The target was the bacterial ribonuclease VapC.

Target sequence: MYLLDTNVVSELRKPKPHGGVLAWFQGLEDTQLHLSAVTLGEIQAGIEITREQNAAKAEEIEVWLERVAAAYNVLPMDAAAFRTWARFMHRRSDTLYEDAMIAATAKVHGLTVVTRNVADFKAFGVPLLNPFKT

Starting minibinder sequence: RRLNASAGLVLENLLDDGMPDSDAAYQILGGFSEEEVLRAFLEVYRRLQPGLSEAEVARRAREAARRYLAERARRQ

Every structure and binding outcome described here came from computational prediction, and none was measured.

## Step 1: L48F

L48F, in the binder's third helix, was predicted to boost binding, and this variant became the current lead. The starting design could not be placed reliably on the target, whereas F48 rested against target R67 and also formed a backbone hydrogen bond to it. An aromatic ring may suit the long arginine side chain better than a branched leucine does.

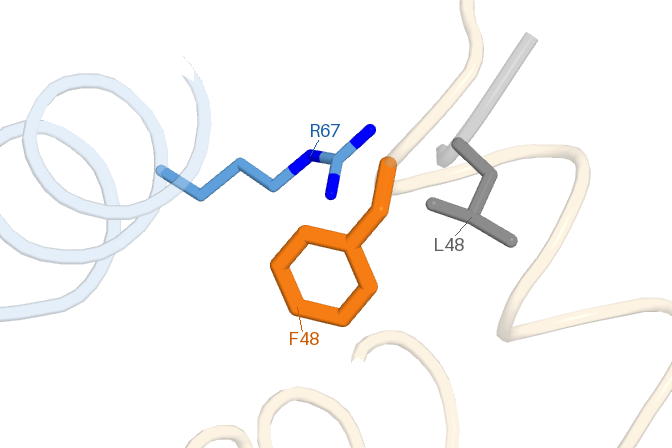
L48F beside target R67, with the old side chain in gray, the new one in orange and the target residue in blue. These views use one predicted model apiece and draw its polar contacts as dashes; the discussion ignores those that don't recur across predictions.

## Step 2: N4S

N4S was inferior by the score, so the asparagine stayed. From a loop near the binder's N terminus, N4 had hydrogen-bonded to the backbone of target F25 and L28. With serine, the binding mode became uncertain, possibly because a short hydroxyl side chain cannot bridge the same groups as an amide.

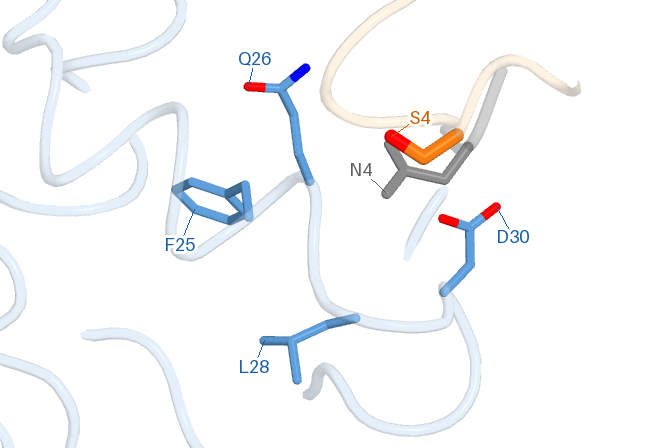
N4S with target F25, Q26, L28 and D30.

## Step 3: R2D

Predicted binding was essentially unchanged by R2D, and the current lead kept R2. Neither side chain at this loop position touched the target consistently, which probably explains why even a charge reversal was tolerated.

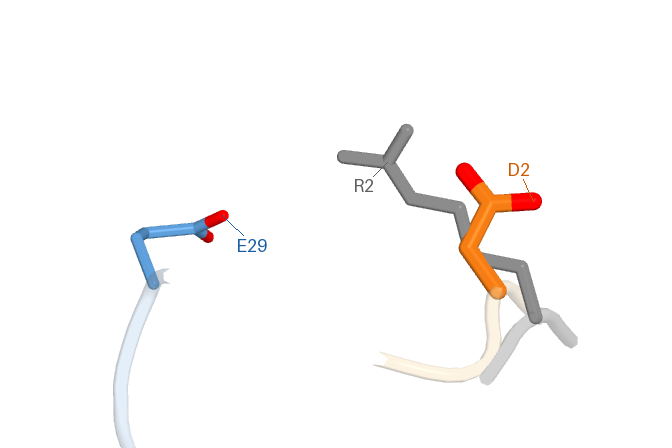
R2D shown with target E29.

## Step 4: A24F

A24F, in the binder's second helix, was predicted to diminish binding sharply and was dropped. A24 had sat against target P17, but the variant had no dependable placement. Alanine lets a helix approach a surface closely, and a phenyl ring probably needed more room than this spot offered.

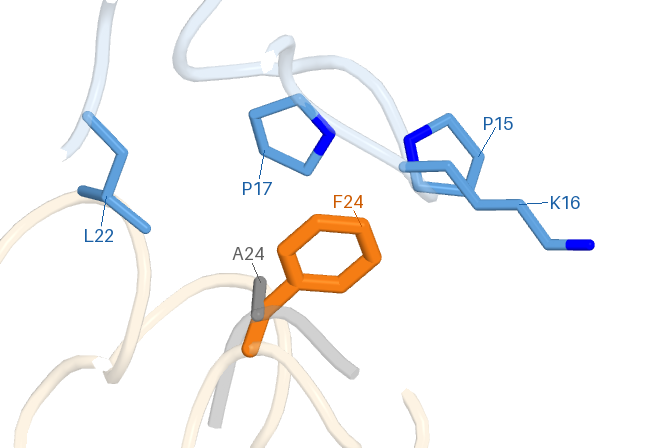
A24F with target P15, K16, P17 and L22.

## Step 5: I28N

By the score, I28N was far inferior to the current lead. I28, a turn further along the second helix, had made a hydrophobic contact with target L22, and the asparagine variant gave no well-defined complex. A polar amide is costly to strip of water and was probably a poor partner for leucine.

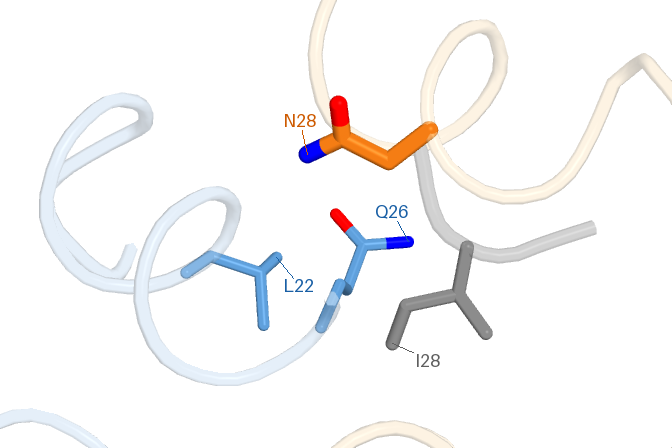
I28N laid onto the earlier design's pose, with target L22 and Q26.

## Step 6: I28R

A large predicted loss of binding also followed I28R. The isoleucine contact with target L22 gave way to an uncertain arrangement of the two chains. Arginine has a nonpolar stem, but its length and charged tip apparently made it no substitute, and I28 remained.

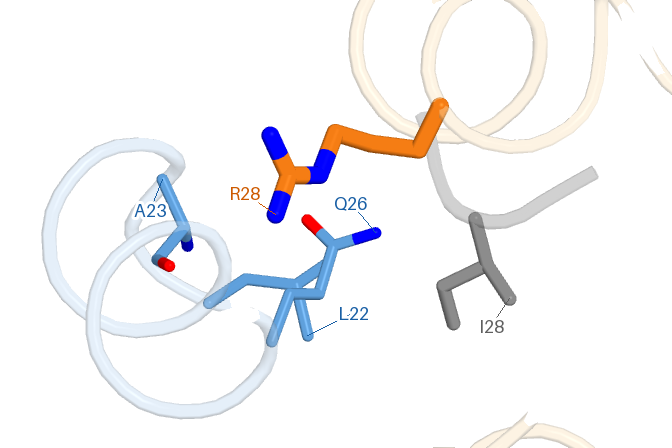
I28R laid onto the earlier design's pose, with target L22, A23 and Q26.

## Step 7: F48E

F48E proved far inferior by the score and was discarded. F48 had lain against target R67, so an opposite charge might look attractive here, yet the variant could not be positioned with confidence. This suggested that the ring's broad surface was worth more than a possible charge pair.

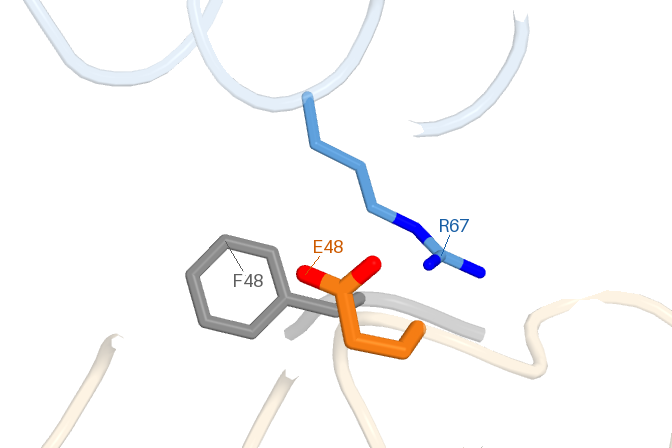
F48E laid onto the earlier design's pose, beside target R67.

## Step 8: N13M

In the binder's first helix, N13M was predicted to diminish binding greatly. N13 had leaned on target R13 and hydrogen-bonded to its backbone, while the methionine variant lacked a reliable binding mode. Methionine's side chain cannot donate a hydrogen bond, a likely reason for the loss. The current lead kept N13.

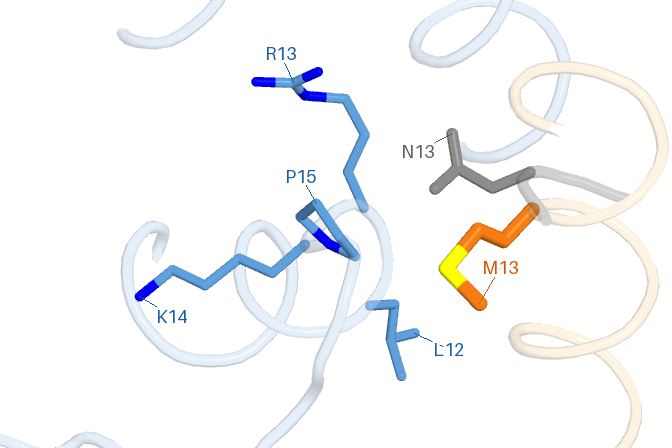
N13M laid onto the earlier design's pose, with target L12, R13, K14 and P15.

## Step 9: A24K

The A24K variant was far inferior by the score and was set aside. Where alanine had fitted against target P17, lysine left the complex poorly defined. With both an aromatic and a flexible, charged replacement faring badly, excess size was the simplest shared explanation.

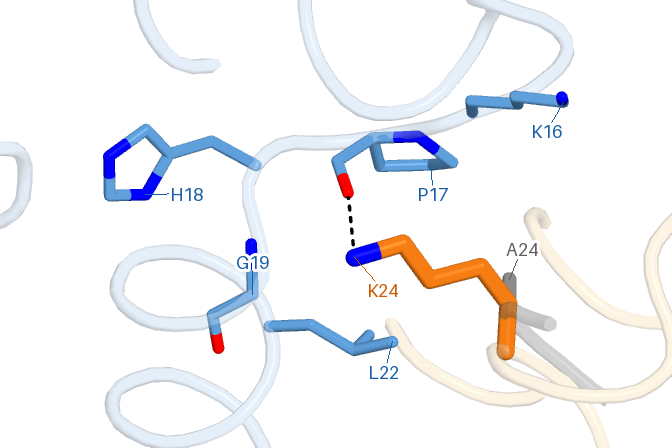
A24K with target K16, P17, H18, G19 and L22.

## Step 10: Q27F

Q27F, in the second helix, diminished predicted binding and was not kept. Q27 had touched target G19 and L22 while hydrogen-bonding to the G19 backbone and to target Q26. No trustworthy placement emerged with phenylalanine, which offers nonpolar surface but presumably could not make up for the amide's hydrogen bonds.

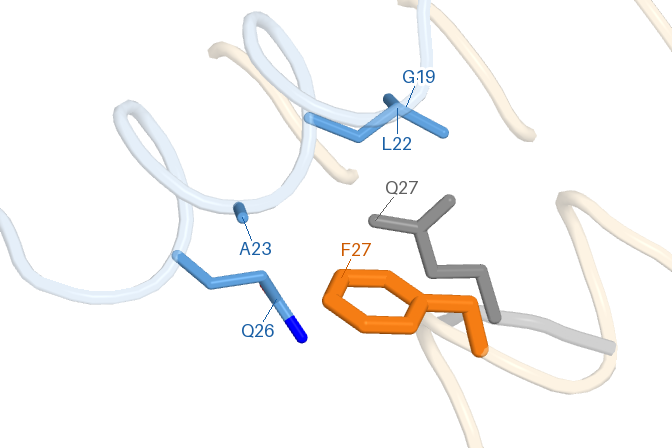
Q27F with target G19, L22, A23 and Q26.

## Step 11: I28Y

I28Y left the design far inferior by the score, so the current lead stood. Once again, replacing the isoleucine that met target L22 made the binding mode uncertain. Taken with asparagine and arginine, tyrosine suggested a preference for a compact aliphatic side chain without a polar group.

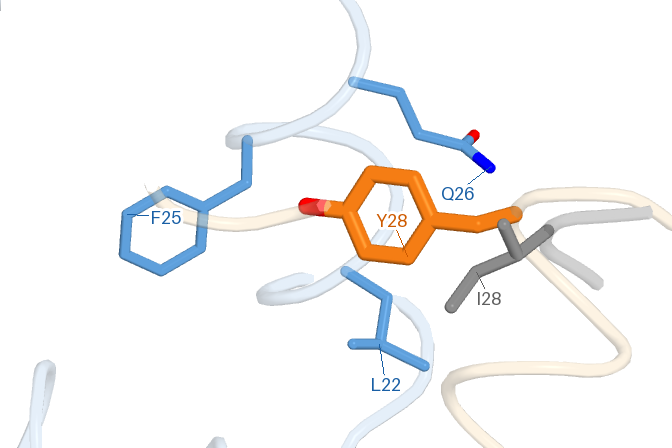
I28Y with target L22, F25 and Q26.

## Step 12: A7E

A7E, in the first helix, was predicted to boost binding greatly and joined L48F in the current lead. A7 had made no persistent contact, whereas E7 reached target Q26, lying against it and forming a hydrogen bond. Binder Q27 lost its backbone hydrogen bond to that same residue. The longer, polar side chain probably helped by engaging a partner beyond alanine's reach.

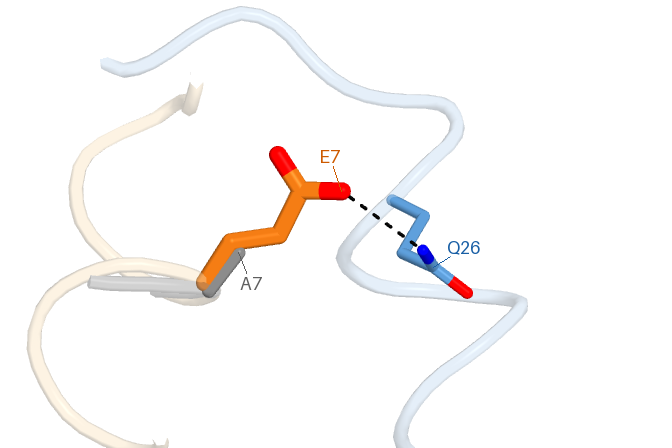
A7E beside target Q26.

## Step 13: M19E

Against the updated lead, M19E was inferior by the score and was dropped. M19, in the loop between the binder's first two helices, had rested on target P15, while glutamate found no lasting partner. A proline ring offers mostly nonpolar surface, which likely suited methionine better than a carboxylate.

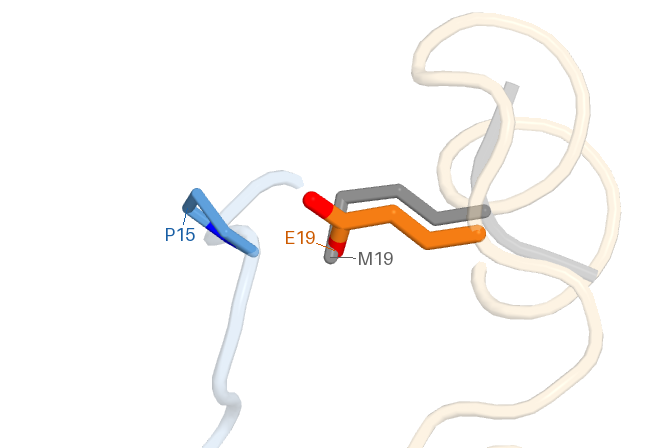
M19E beside target P15.

## Step 14: F48E with E7 present

Tried on the lead carrying E7, F48E was again predicted to diminish binding sharply, and F48 stayed. This time the contacts could be read: E48 remained against target R67 and formed a salt bridge with it. Binder E12 lost its packing against that arginine, and binder Q27 regained its backbone hydrogen bond to target Q26.

Another acid near R67 may have competed with E12 while giving up the aromatic surface. A new salt bridge is therefore no guarantee of a better prediction.

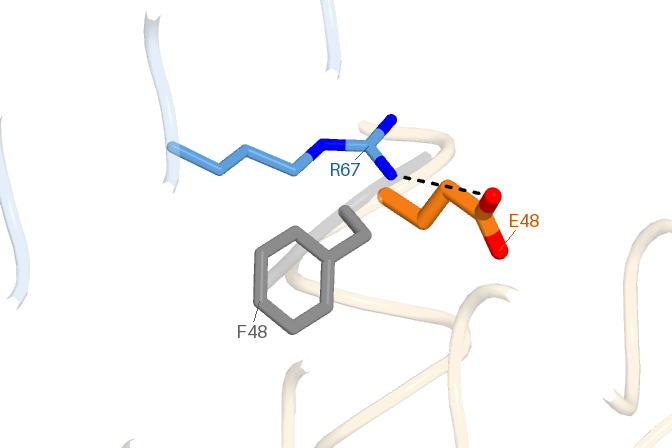
F48E beside target R67, with the old binder laid onto the new pose.

## Step 15: Q27M

Q27M came out far inferior by the score and was rejected. Methionine touched target G19 and L22 and made a backbone hydrogen bond to target Q26, but glutamine's side-chain hydrogen bonds to G19 and Q26 were gone. Binder E7 also lost its hydrogen bond to Q26, and binder A24 and I28 parted from target P17 and L22, respectively, although binder V10 gained contact with L22. As with Q27F, the result implied that the amide helped seat the second helix.

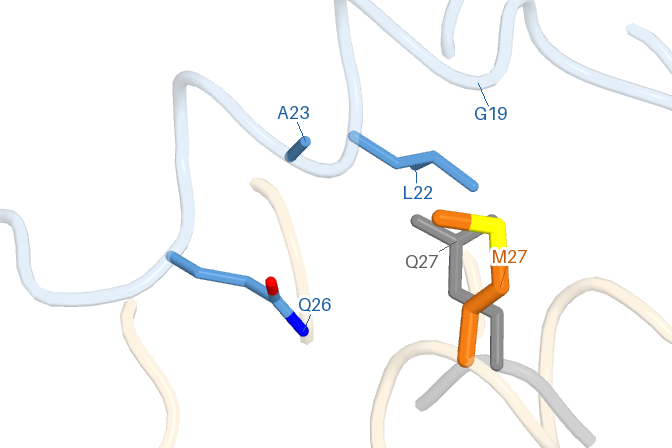
Q27M with target G19, L22, A23 and Q26.

## Step 16: N13M with E7 present

Repeating N13M on the current lead greatly diminished predicted binding, so N13 was retained. M13 still lay against target R13 and additionally reached target W64, but the hydrogen bond to the R13 backbone disappeared. The extra nonpolar contact apparently did not compensate for that directional anchor.

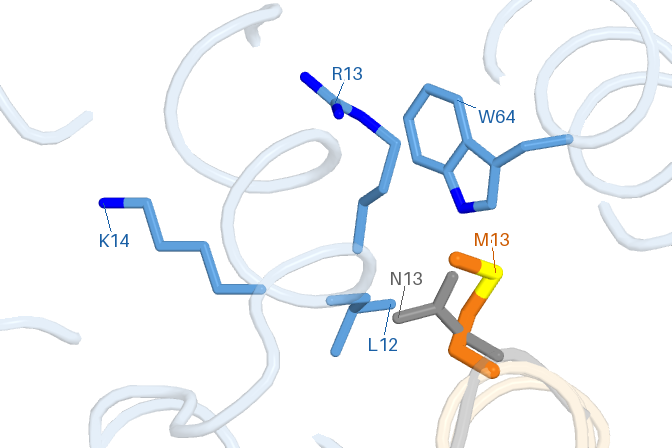
N13M with target L12, R13, K14 and W64.

## Step 17: E12M

E12M, in the first helix, was superior by the score and was carried forward with A7E and L48F. E12 had both lain against target R67 and formed a salt bridge with it, and methionine kept only the packing. Elsewhere, binder A5 met target Y72, binder V10 met target P17, and binder Q27 recovered its backbone hydrogen bond to target Q26. In exchange, binder E7 and Q27 lost their side-chain hydrogen bonds to Q26, and binder A24 lost contact with P17.

Methionine may have suited the arginine's nonpolar stem, but with so much shifting, the benefit could also have come from a small reseating of the binder.

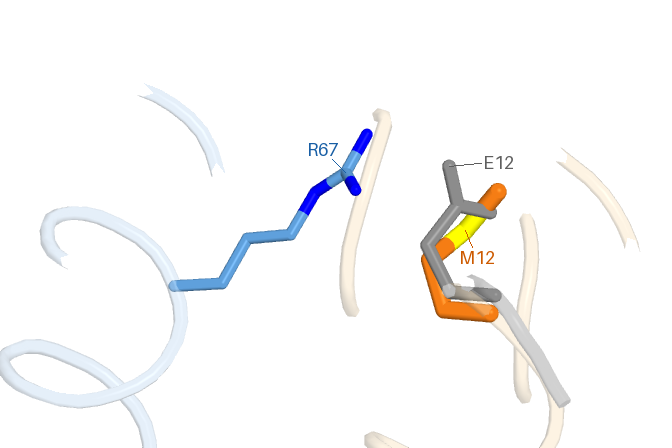
E12M beside target R67.

## Step 18: S6L

S6L, early in the first helix, was predicted to diminish binding severely and was not adopted. S6 had touched target F25 and hydrogen-bonded to target Y72. Leucine contacted target L12, F25, L33 and Y72, with a backbone hydrogen bond to Y72 in place of the hydroxyl's. Binder A24, Q27 and I28 gained contacts, while binder V10 and N13 lost their packing against target P17 and R13, respectively.

The added hydrophobic contacts looked favorable and do not explain the result. Possibly the hydroxyl mattered, or leucine's bulk displaced the first helix.

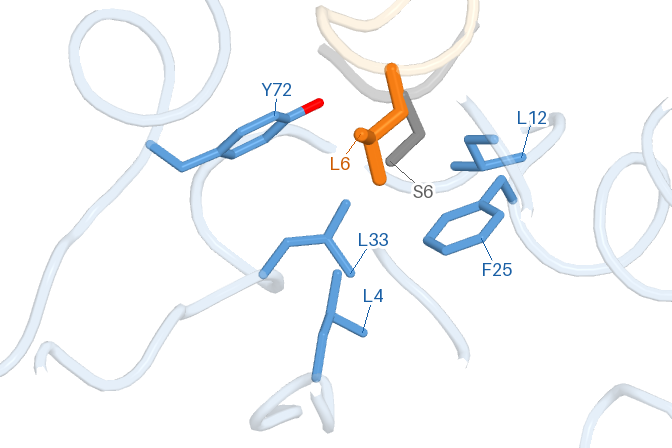
S6L with target L4, L12, F25, L33 and Y72.

## Step 19: D16E

D16E was about level with the current lead by the score, so D16 stayed. Both acids formed a salt bridge from the first helix to target R67. The flexible arginine could presumably accommodate the extra methylene group.

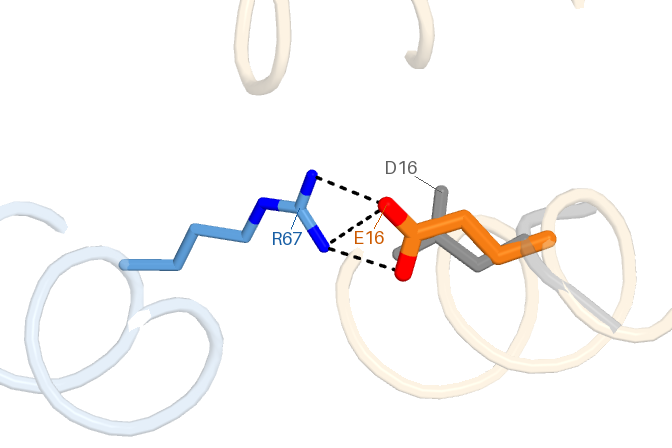
D16E beside target R67.

## What the predictions favor

The best design of the series carried A7E, E12M and L48F. It was far superior to the start by the score, and its interface was predicted with confidence.

Final sequence: RRLNASEGLVLMNLLDDGMPDSDAAYQILGGFSEEEVLRAFLEVYRRFQPGLSEAEVARRAREAARRYLAERARRQ

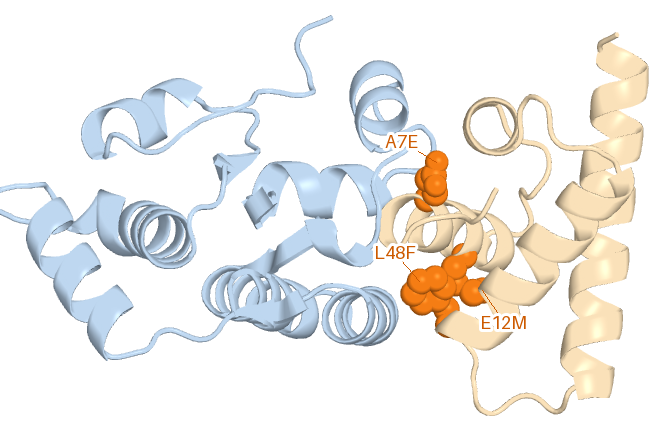
The whole final complex, with the target in pale blue, the binder in pale orange and the side chains that differ from the start as orange spheres.

The binder's first helix and the loop before it carried much of the modelled interface. Here the predictions favored short polar side chains: N4 for the backbone of target F25 and L28, S6 for target Y72, and N13 for the backbone of target R13. Binder A5, L9 and V10 added nonpolar contacts, and R47 in the third helix formed a salt bridge with target D30, though none of these was varied. Glutamate was favored over alanine at binder position 7, even though its hydrogen bond to target Q26 did not persist in the final complex.

Around target R67, the preferred arrangement combined nonpolar packing from binder M12 and F48 with an acid, either aspartate or glutamate, at position 16. Elsewhere on the binder, the predictions favored methionine at 19, a small alanine at 24, a hydrogen-bonding glutamine at 27 and an aliphatic isoleucine at 28, although only Q27 among these held a consistent contact in the final complex.

By these predictions, the changes to avoid were bulk at binder positions 6 and 24, acids at 19 and 48, polar or larger residues at 28, shortening N4, and trading the amides of N13 or Q27 for hydrophobic surface.